Fitting a nanobody to a SnoaL-like domain

The site on this SnoaL-like domain-containing protein, from the Terrabacteria group, posed a problem of desolvation. Its strands and neighbouring helix mix carboxylates, histidines and exposed backbone with small hydrophobic patches, and a binder that strips water from polar groups must offer them new partners.

The target sequence was: MTLSYAAGHDLLDALVEARMRYDGDAFTALFAEEAQVSLDPFTAPLTGHNALRAYLLEAAEAERHYDLAVERHWVSGDTVLAAWHASWTRRTDESKVRQAGFLAAEVGGDGRIVRLRLWTVTREPLAG

The starting nanobody was: EVQLVESGGGLVQPGGSLRLSCAASGFYFSWRSMSWVRQAPGKGLEWVSYISTGSANINYADSVKGRFTISRDNSKNTLYLQMNSLRAEDTASYYCARSYGADEEFDVWGQGTLVTVSS

Structure prediction before any mutation:
């Protein structure tokens, strides 16, 4: 499957919107039922919709004022690529967390993500 | 072509109010954090306010807290700055700026709109 640049934009827009709202239904609808999501290269992937919903619930419990920006995206064949950054307030200590990264979202024949990989750098909070 | 166009500047008396608008085009506005930055005559740039993509994070310079309100309407690709209780030291050219990366840097600037606060 070869994606258009506009299709890549629309997928990312939906992904960002669902993530920022912690919307489990909207979020999982973007993924194949057995999709794999690697939050970093050294941790076992999340597999399937139940794992993705659990991830969003845990994120909502840990984050306040979460914001996500996409700096730029590319499309290569069936894969959407994006440079992005995020920030939030950590609920446990009210510190500001900043994160920047890159993602690769491989899209299957039905237009849903089959594999999402993230590479991230996290800037720990500026204490006091 | 990526553009930011400010409007709403003018002459106002101390204690007055103005609302600045910034019309964005040529990029996905909802994907980008935005700021207002000002430059008083003969001075350097002073960051004024920041708003994140979903408006969850809003910050102000100490000099404007309580008087200025930043907002955005992503459906209209427009950034706003409501300025109340204006003072002579608020006199400046006000620029709309698009954030770049995770740090406080800006890659696209408007041409500015002049605000003059004078008796």
């Amino acid at each position: 499957m070869t994606l258009s640049y506009a299709a890549g934009h629309d997928l990312l827009d939906a992904l960002v919107e669902a993530r920022m709202r912690y919307d489990g239904d909207a979020f999982t609808a973007l993924f194949a039922e057995e999709a794999q999501v690697s939050l970093d290269p050294f941790t076992a992937p999340l597999t399937g919709h139940n794992a993705l919903r659990a991830y969003l619930l845990e994120a909502a419990e840990a984050e306040r004022h979460y914001d996500l920006a996409v700096e730029r995206h590319w499309v290569s064949g069936d894969t959407v690529l994006a440079a992005w950054h995020a920030s939030w307030t950590r609920r446990t200590d009210e510190s500001k967390v900043r994160q920047a990264g890159f993602l690769a979202a491989e899209v299957g024949g039905d237009g849903r993500i089959v594999r999402l990989r993230l590479w991230t750098v996290t800037r720990e909070p500026l204490a006091g | 072509e990526v553009q930011l166009v400010e409007s709403g500047g003018g002459l106002v008396q101390p204690g007055g109010s103005l609302r600045l608008s910034c019309a964005a085009s040529g990029f996905y506005f909802s994907w980008r954090s935005m700021s207002w930055v000002r430059q008083a005559p003969g001075k350097g740039l002073e960051w004024v306010s920041y708003i994140s993509t979903g408006s969850a994070n809003i910050n102000y310079a100490d000099s404007v807290k309580g008087r200025f309100t930043i907002s955005r309407d992503n459906s209209k690709n427009t950034l706003y700055l409501q300025m109340n209780s204006l003072r002579a030291e608020d006199t400046a050219s006000y620029y709309c700026a698009r954030s770049y990366g995770a740090d406080e840097e800006f890659d696209v600037w408007g041409q500015g709109t002049l605000v003059t606060v004078s008796s």

All structures here were modelled, so every effect on binding is a prediction and not a measurement. Residues are numbered sequentially along each chain, without an antibody scheme, and substitutions always belong to the binder.

The first variant, G101N/D103Y, altered CDR3, where the Gly101 backbone hydrogen-bonded to target Glu71 and His85, and Asp103 formed a salt bridge with target Arg123. Upon substitution, the complex was predicted to form less readily. No reliable pose emerged, though crowding at 101 or loss of the charge could have been responsible.

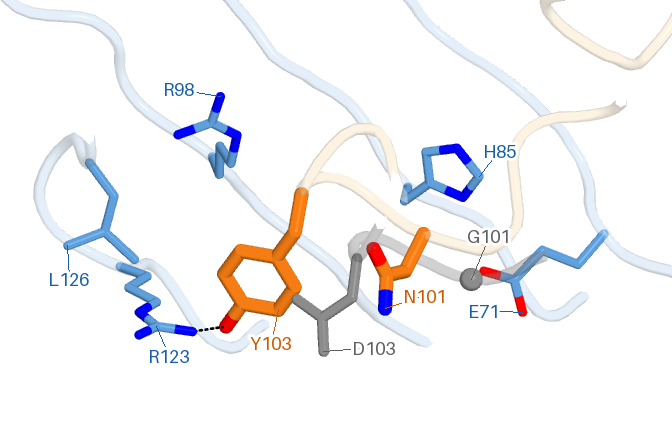
G101N/D103Y is shown near target Glu71, His85 and Arg123, with old side chains gray, new ones orange and target residues blue. Each close-up shows one of several predicted models, with close polar atoms joined by dashes; the text goes by what most predictions agree on, which may be fewer bonds.

G101R/D103N replaced the same two residues of the starting design. Against the target, it made for a far worse predicted binder. Its placement was uncertain too, and the same explanations could apply.

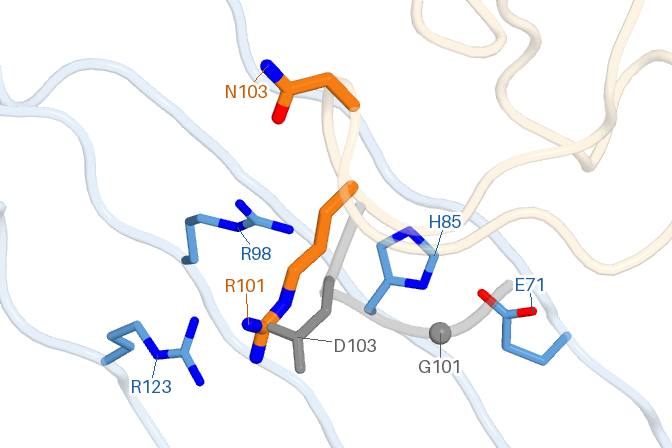
G101R/D103N is overlaid on the earlier pose, near target Glu71, His85 and Arg123.

A56V/N57T moved to CDR2, where Ala56 rested against target His65 and Asn57 hydrogen-bonded to target His65, Asp67 and Lys96. With this pair in place, the nanobody was expected to bind worse. Its contacts could not be trusted, but two beta-branched residues may have suited this turn poorly.

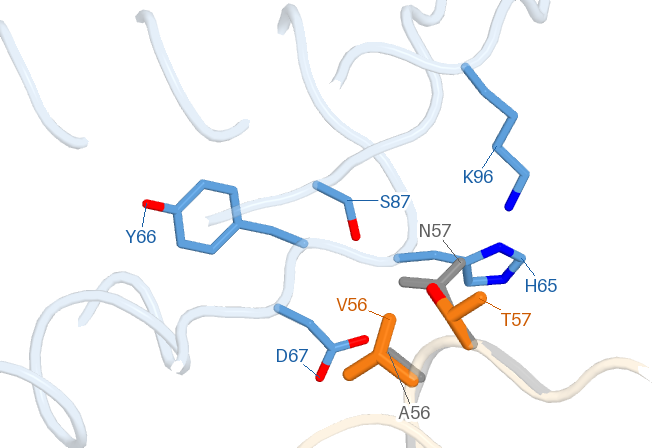
A56V/N57T is overlaid on the earlier pose, near target His65, Asp67 and Lys96.

In R32K/S99K, the original Arg32 held target Glu71 through both a salt bridge and a backbone contact, while Ser99 only grazed it. The change hurt predicted binding. Lys32 bonded to the backbone of target Val70 instead, Lys99 found no steady partner, and binder Ala102 left target His85. The new bond apparently did not repay those losses.

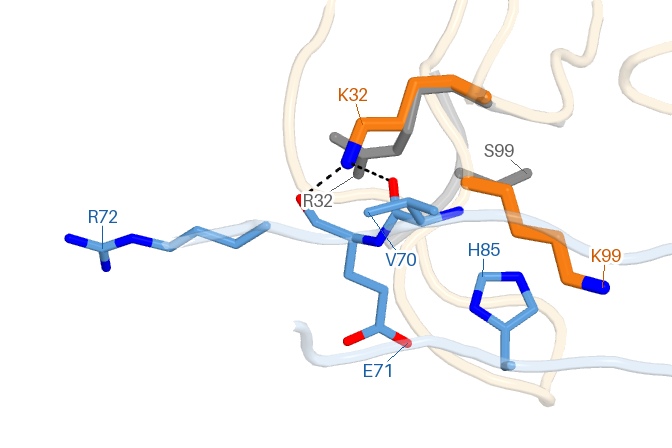
R32K/S99K is shown with target Val70, Glu71 and His85.

G54R/D103Q replaced a glycine whose backbone bonded to target Asp67, along with the aspartate paired with target Arg123. The modelled complex formed about as readily as before. Arg54 reached target Asp13 and Glu17 with salt bridges and lay against Met20, while Gln103 made only glancing contact. Gains and losses may have cancelled, and the starting sequence remained the working design.

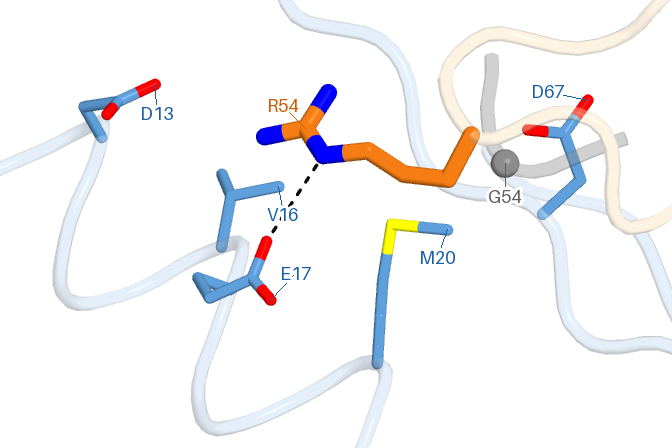
G54R is shown with target Asp13, Glu17, Met20 and Asp67.

R32K/D103S changed the residues that formed salt bridges with target Glu71 and Arg123. It made for a far worse binder in the prediction. There was no dependable pose, but disturbing both ion pairs together was a plausible cause.

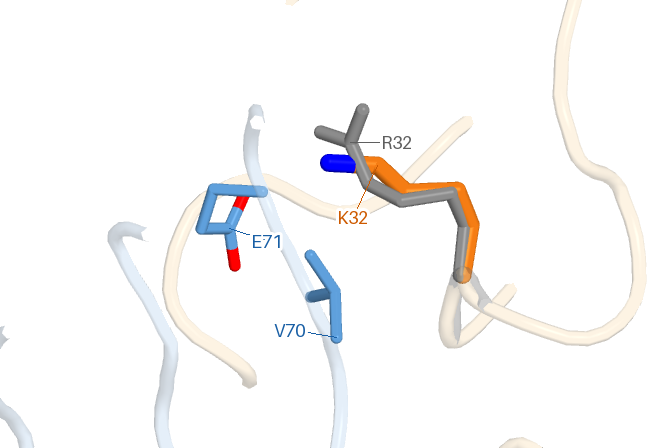
R32K is overlaid on the earlier pose, near target Val70 and Glu71.

S33R/A56Q lengthened Ser33, which had no steady partner, and Ala56, which touched target His65. With these in place, the nanobody was expected to bind better, and it became the working design. Arg33 formed a salt bridge with target Asp67 and lay against Ala69, while Gln56 stretched along target His65 to Asp67 and bonded to the Tyr66 backbone. Longer polar side chains probably spanned gaps, although their contributions could not be separated.

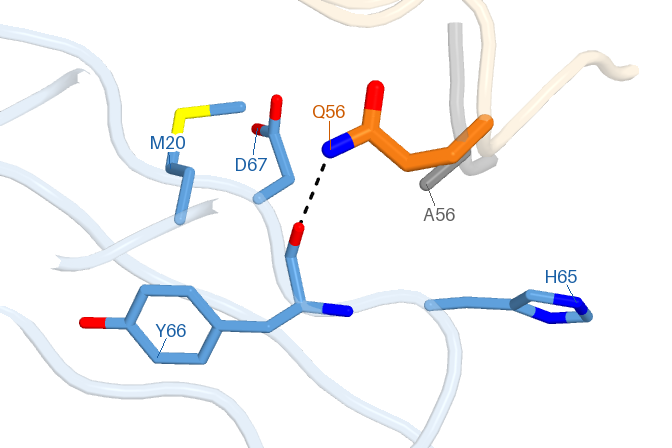
A56Q is shown with target His65, Tyr66 and Asp67.

Y28S/R32K altered CDR1, where Tyr28 leaned on target His9 and Arg32 still contacted target Glu71, now without a salt bridge. The change helped predicted binding and was carried forward. Ser28 hydrogen-bonded to target His9, and Lys32 to the backbone of target Val70 and Glu71. Lysine had appeared in two losing variants, so either its value depended on context, perhaps on having no ion pair to forfeit, or Ser28 supplied the gain.

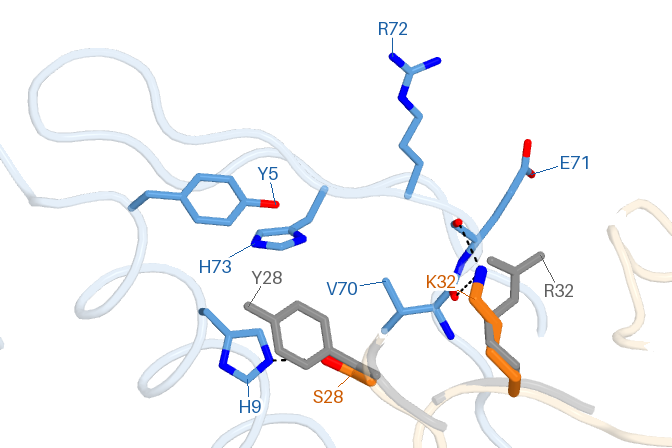
Y28S/R32K is shown with target His9, Val70 and Glu71.

W31Y/G101S replaced a tryptophan nestled among target His9, Leu12, Asp13, Val70 and His73, with a hydrogen bond to Asp13 and a backbone pairing with Val70. Gly101 by then only brushed target His85. Upon substitution, the complex was predicted to form far less readily. No pose was convincing. The smaller ring may have filled the site poorly, though Ser101 could share the blame.

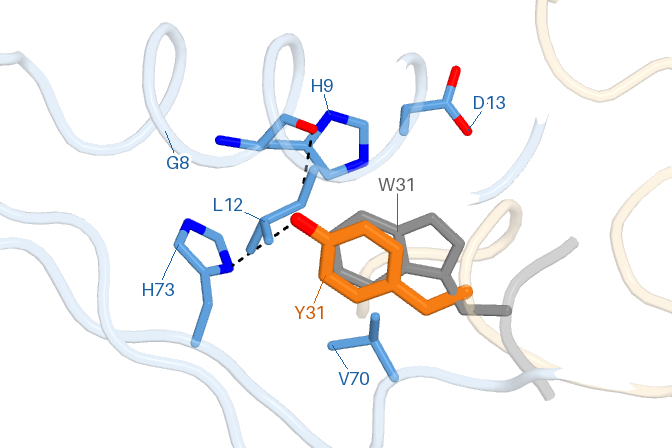
W31Y is shown with target His9, Leu12, Asp13, Val70 and His73.

K32R/R33S restored two starting residues, where Lys32 bonded to the target backbone and Arg33 paired with target Asp67. This made for a far worse computed binder. Both restored residues scarcely reached the target, and a regained bond from binder Gly101 to target His85 evidently did not compensate. The lysine and arginine thus seemed important, at least as a pair.

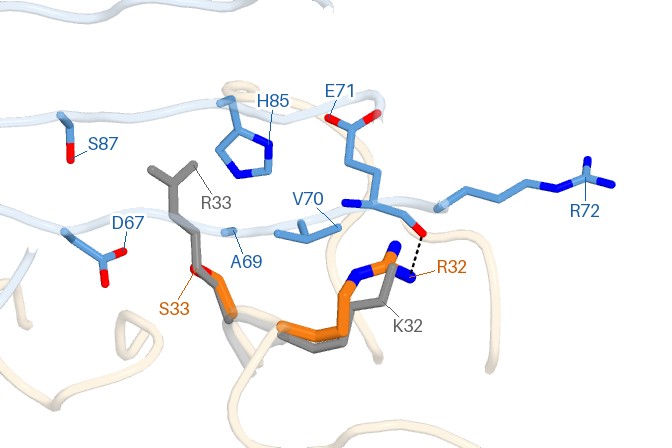
K32R/R33S is shown with target Asp67, Ala69, Val70 and Glu71.

In T53K/A102Q, the original Thr53 bonded to target Asp67 and the Leu68 backbone while touching Ala69, and Ala102 sat against target His85 with a backbone hydrogen bond. With both replaced, the nanobody was expected to bind far worse. It could not be placed reliably; perhaps these close contacts left no room for long side chains.

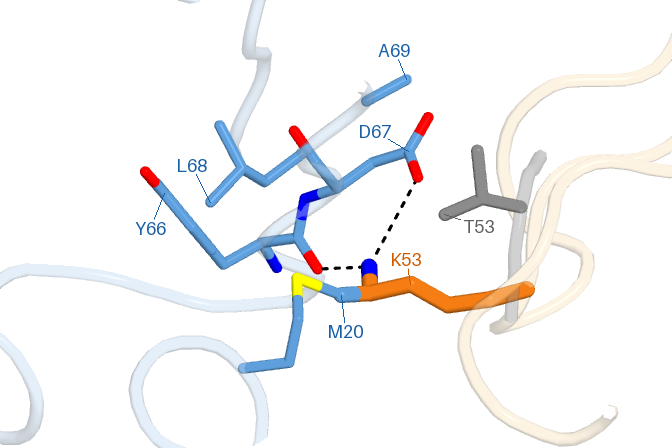
T53K is shown with target Asp67, Leu68 and Ala69.

Y50F/N57L removed polar groups from Tyr50, which skimmed target Asp67, and Asn57, which bonded to the target His65 backbone. The change hurt predicted binding badly. Neither new residue kept a steady contact. Leucine's side chain cannot hydrogen-bond, and together with the earlier threonine result this suggested a preference for asparagine's amide at 57.

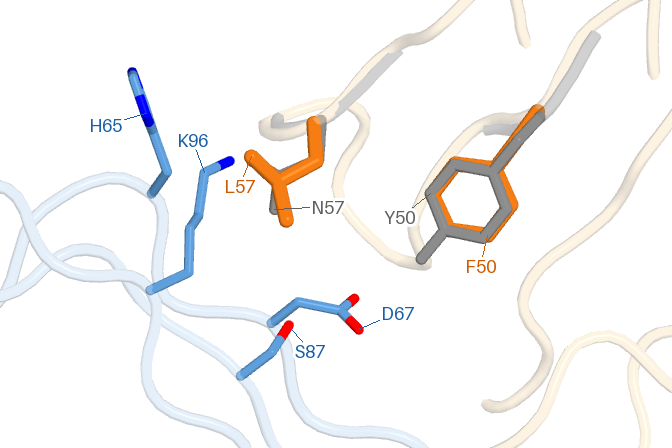
Y50F/N57L is shown with target His65, Asp67 and Lys96.

W31F/Y100G changed the tryptophan lying between the target's helix and strand, plus Tyr100, which touched and hydrogen-bonded to target Glu71. The modelled complex formed far less readily. Phe31 kept the packing and backbone pairing but lost the bond to target Asp13, and Gly100 hardly reached Glu71. Binder Ser52 and Thr53 also lost contacts with target Asp67, while Ser30, Tyr50 and Asn57 of the binder gained some. Losing the indole NH, the tyrosine or both probably outweighed those gains.

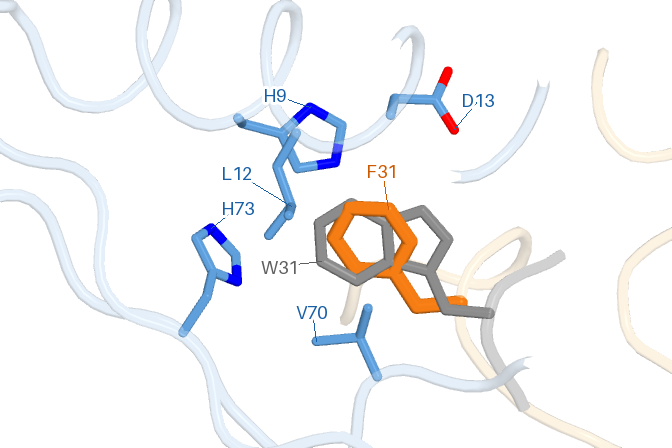
W31F is shown with target His9, Leu12, Asp13, Val70 and His73.

S28T/S52D replaced two serines, the first bonded to target His9 and the second resting on target Asp67. It made for a better predicted binder and became the working design. Thr28 kept its bond, while Asp52 sat close to the like charge of Asp67, which by itself would not explain a gain. Binder Arg33 now bonded to target Ser87, and binder Thr53 and Gly54 added contacts with Asp67, although Gln56 retained only target His65. Asp52 may have organized the loops, with Arg33 offsetting the repulsion.

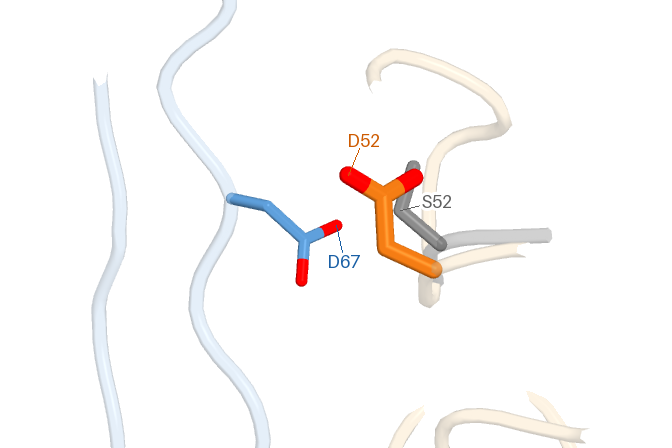
S52D is shown with target Asp67.

D52N/G101S neutralized that aspartate beside target Asp67 and enlarged the glycine near target His85. With these in place, the nanobody was expected to bind far worse. Asn52 still touched Asp67 and Ser101 remained peripheral, but the newly gained contacts of binder Arg33, Thr53 and Gly54 disappeared. That fitted an organizing role for the carboxylate, although every replacement of Gly101 had also accompanied a loss.

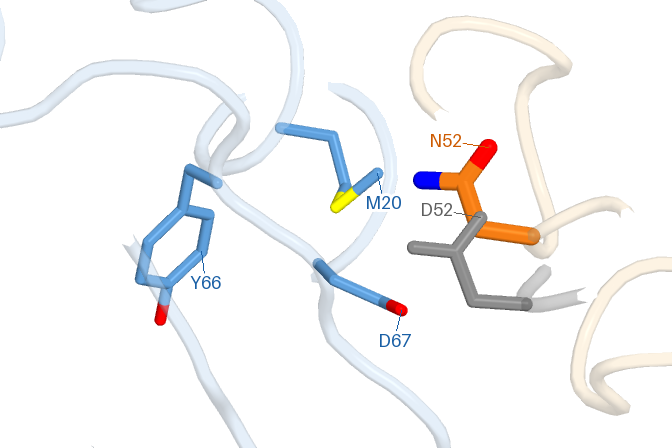
D52N is shown with target Met20, Tyr66 and Asp67.

In R33Y/G54S, the outgoing Arg33 engaged target Asp67, Ala69 and Ser87, and the Gly54 backbone bonded to Asp67. The change hurt computed binding severely. Both new residues hydrogen-bonded to Asp67, and Tyr33 still covered Ala69, but the salt bridge and Ser87 bond were gone. Despite added contacts from binder Gln56 and Tyr100, neutral donors probably could not replace a cation near two carboxylates.

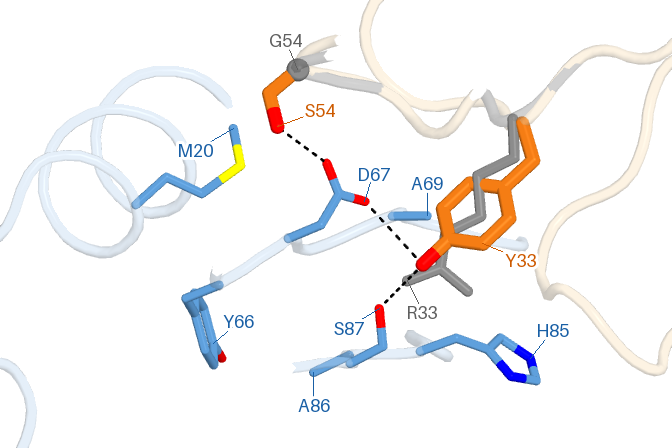
R33Y/G54S is shown with target Asp67, Ala69 and Ser87.

T28Q/D103K replaced the threonine bonded to target His9 and an aspartate that now only grazed target Arg98. Upon substitution, the complex was predicted to form far less readily. The pose was unresolved, but Lys103 may have been repelled by target Arg98 and Arg123, or glutamine may have been too long for the His9 contact.

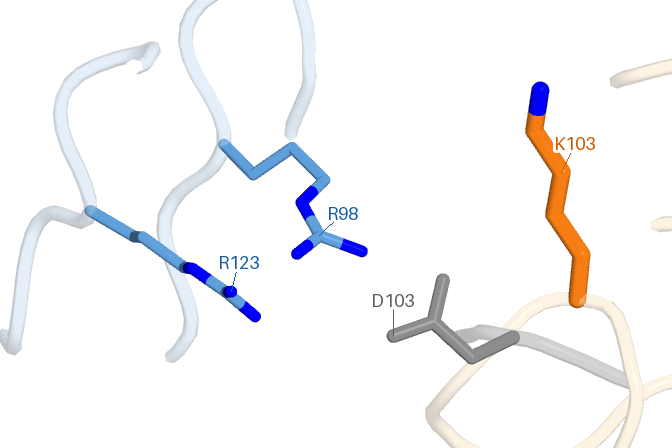
D103K is overlaid on the earlier pose, near target Arg98 and Arg123.

The best design overall carried Y28T/R32K/S33R/S52D/A56Q. It had a confidently modelled interface and was predicted to bind far better than the start.

Its sequence was: EVQLVESGGGLVQPGGSLRLSCAASGFTFSWKRMSWVRQAPGKGLEWVSYIDTGSQNINYADSVKGRFTISRDNSKNTLYLQMNSLRAEDTASYYCARSYGADEEFDVWGQGTLVTVSS

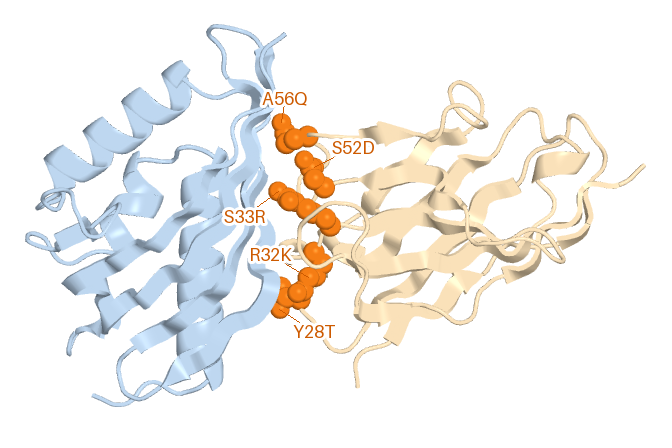
The whole final complex is shown with the target pale blue, the binder pale orange and the side chains that differ from the start as orange spheres.

The predictions favored a binder that satisfied the target's backbone and carboxylates from His65 to Glu71 while anchoring against the helix. In CDR1 this meant a small hydroxyl residue at 28 for target His9, tryptophan at 31 for packing and the bond to target Asp13, lysine at 32 for the target backbone, and arginine at 33 for target Asp67. In CDR2 they favored aspartate at 52 in the company of Arg33, compact Thr53 and Gly54, and amides at 56 and 57 near target His65. CDR3 fared best with Tyr100, Gly101, Ala102 and Asp103 left alone. Because substitutions came in pairs, these individual preferences remain inferences, but the predictions argued against smaller rings at 31, loss of charge at 33 or 52, extra bulk at 53, 101 or 102, a hydrophobic residue at 57, and a cation at 103.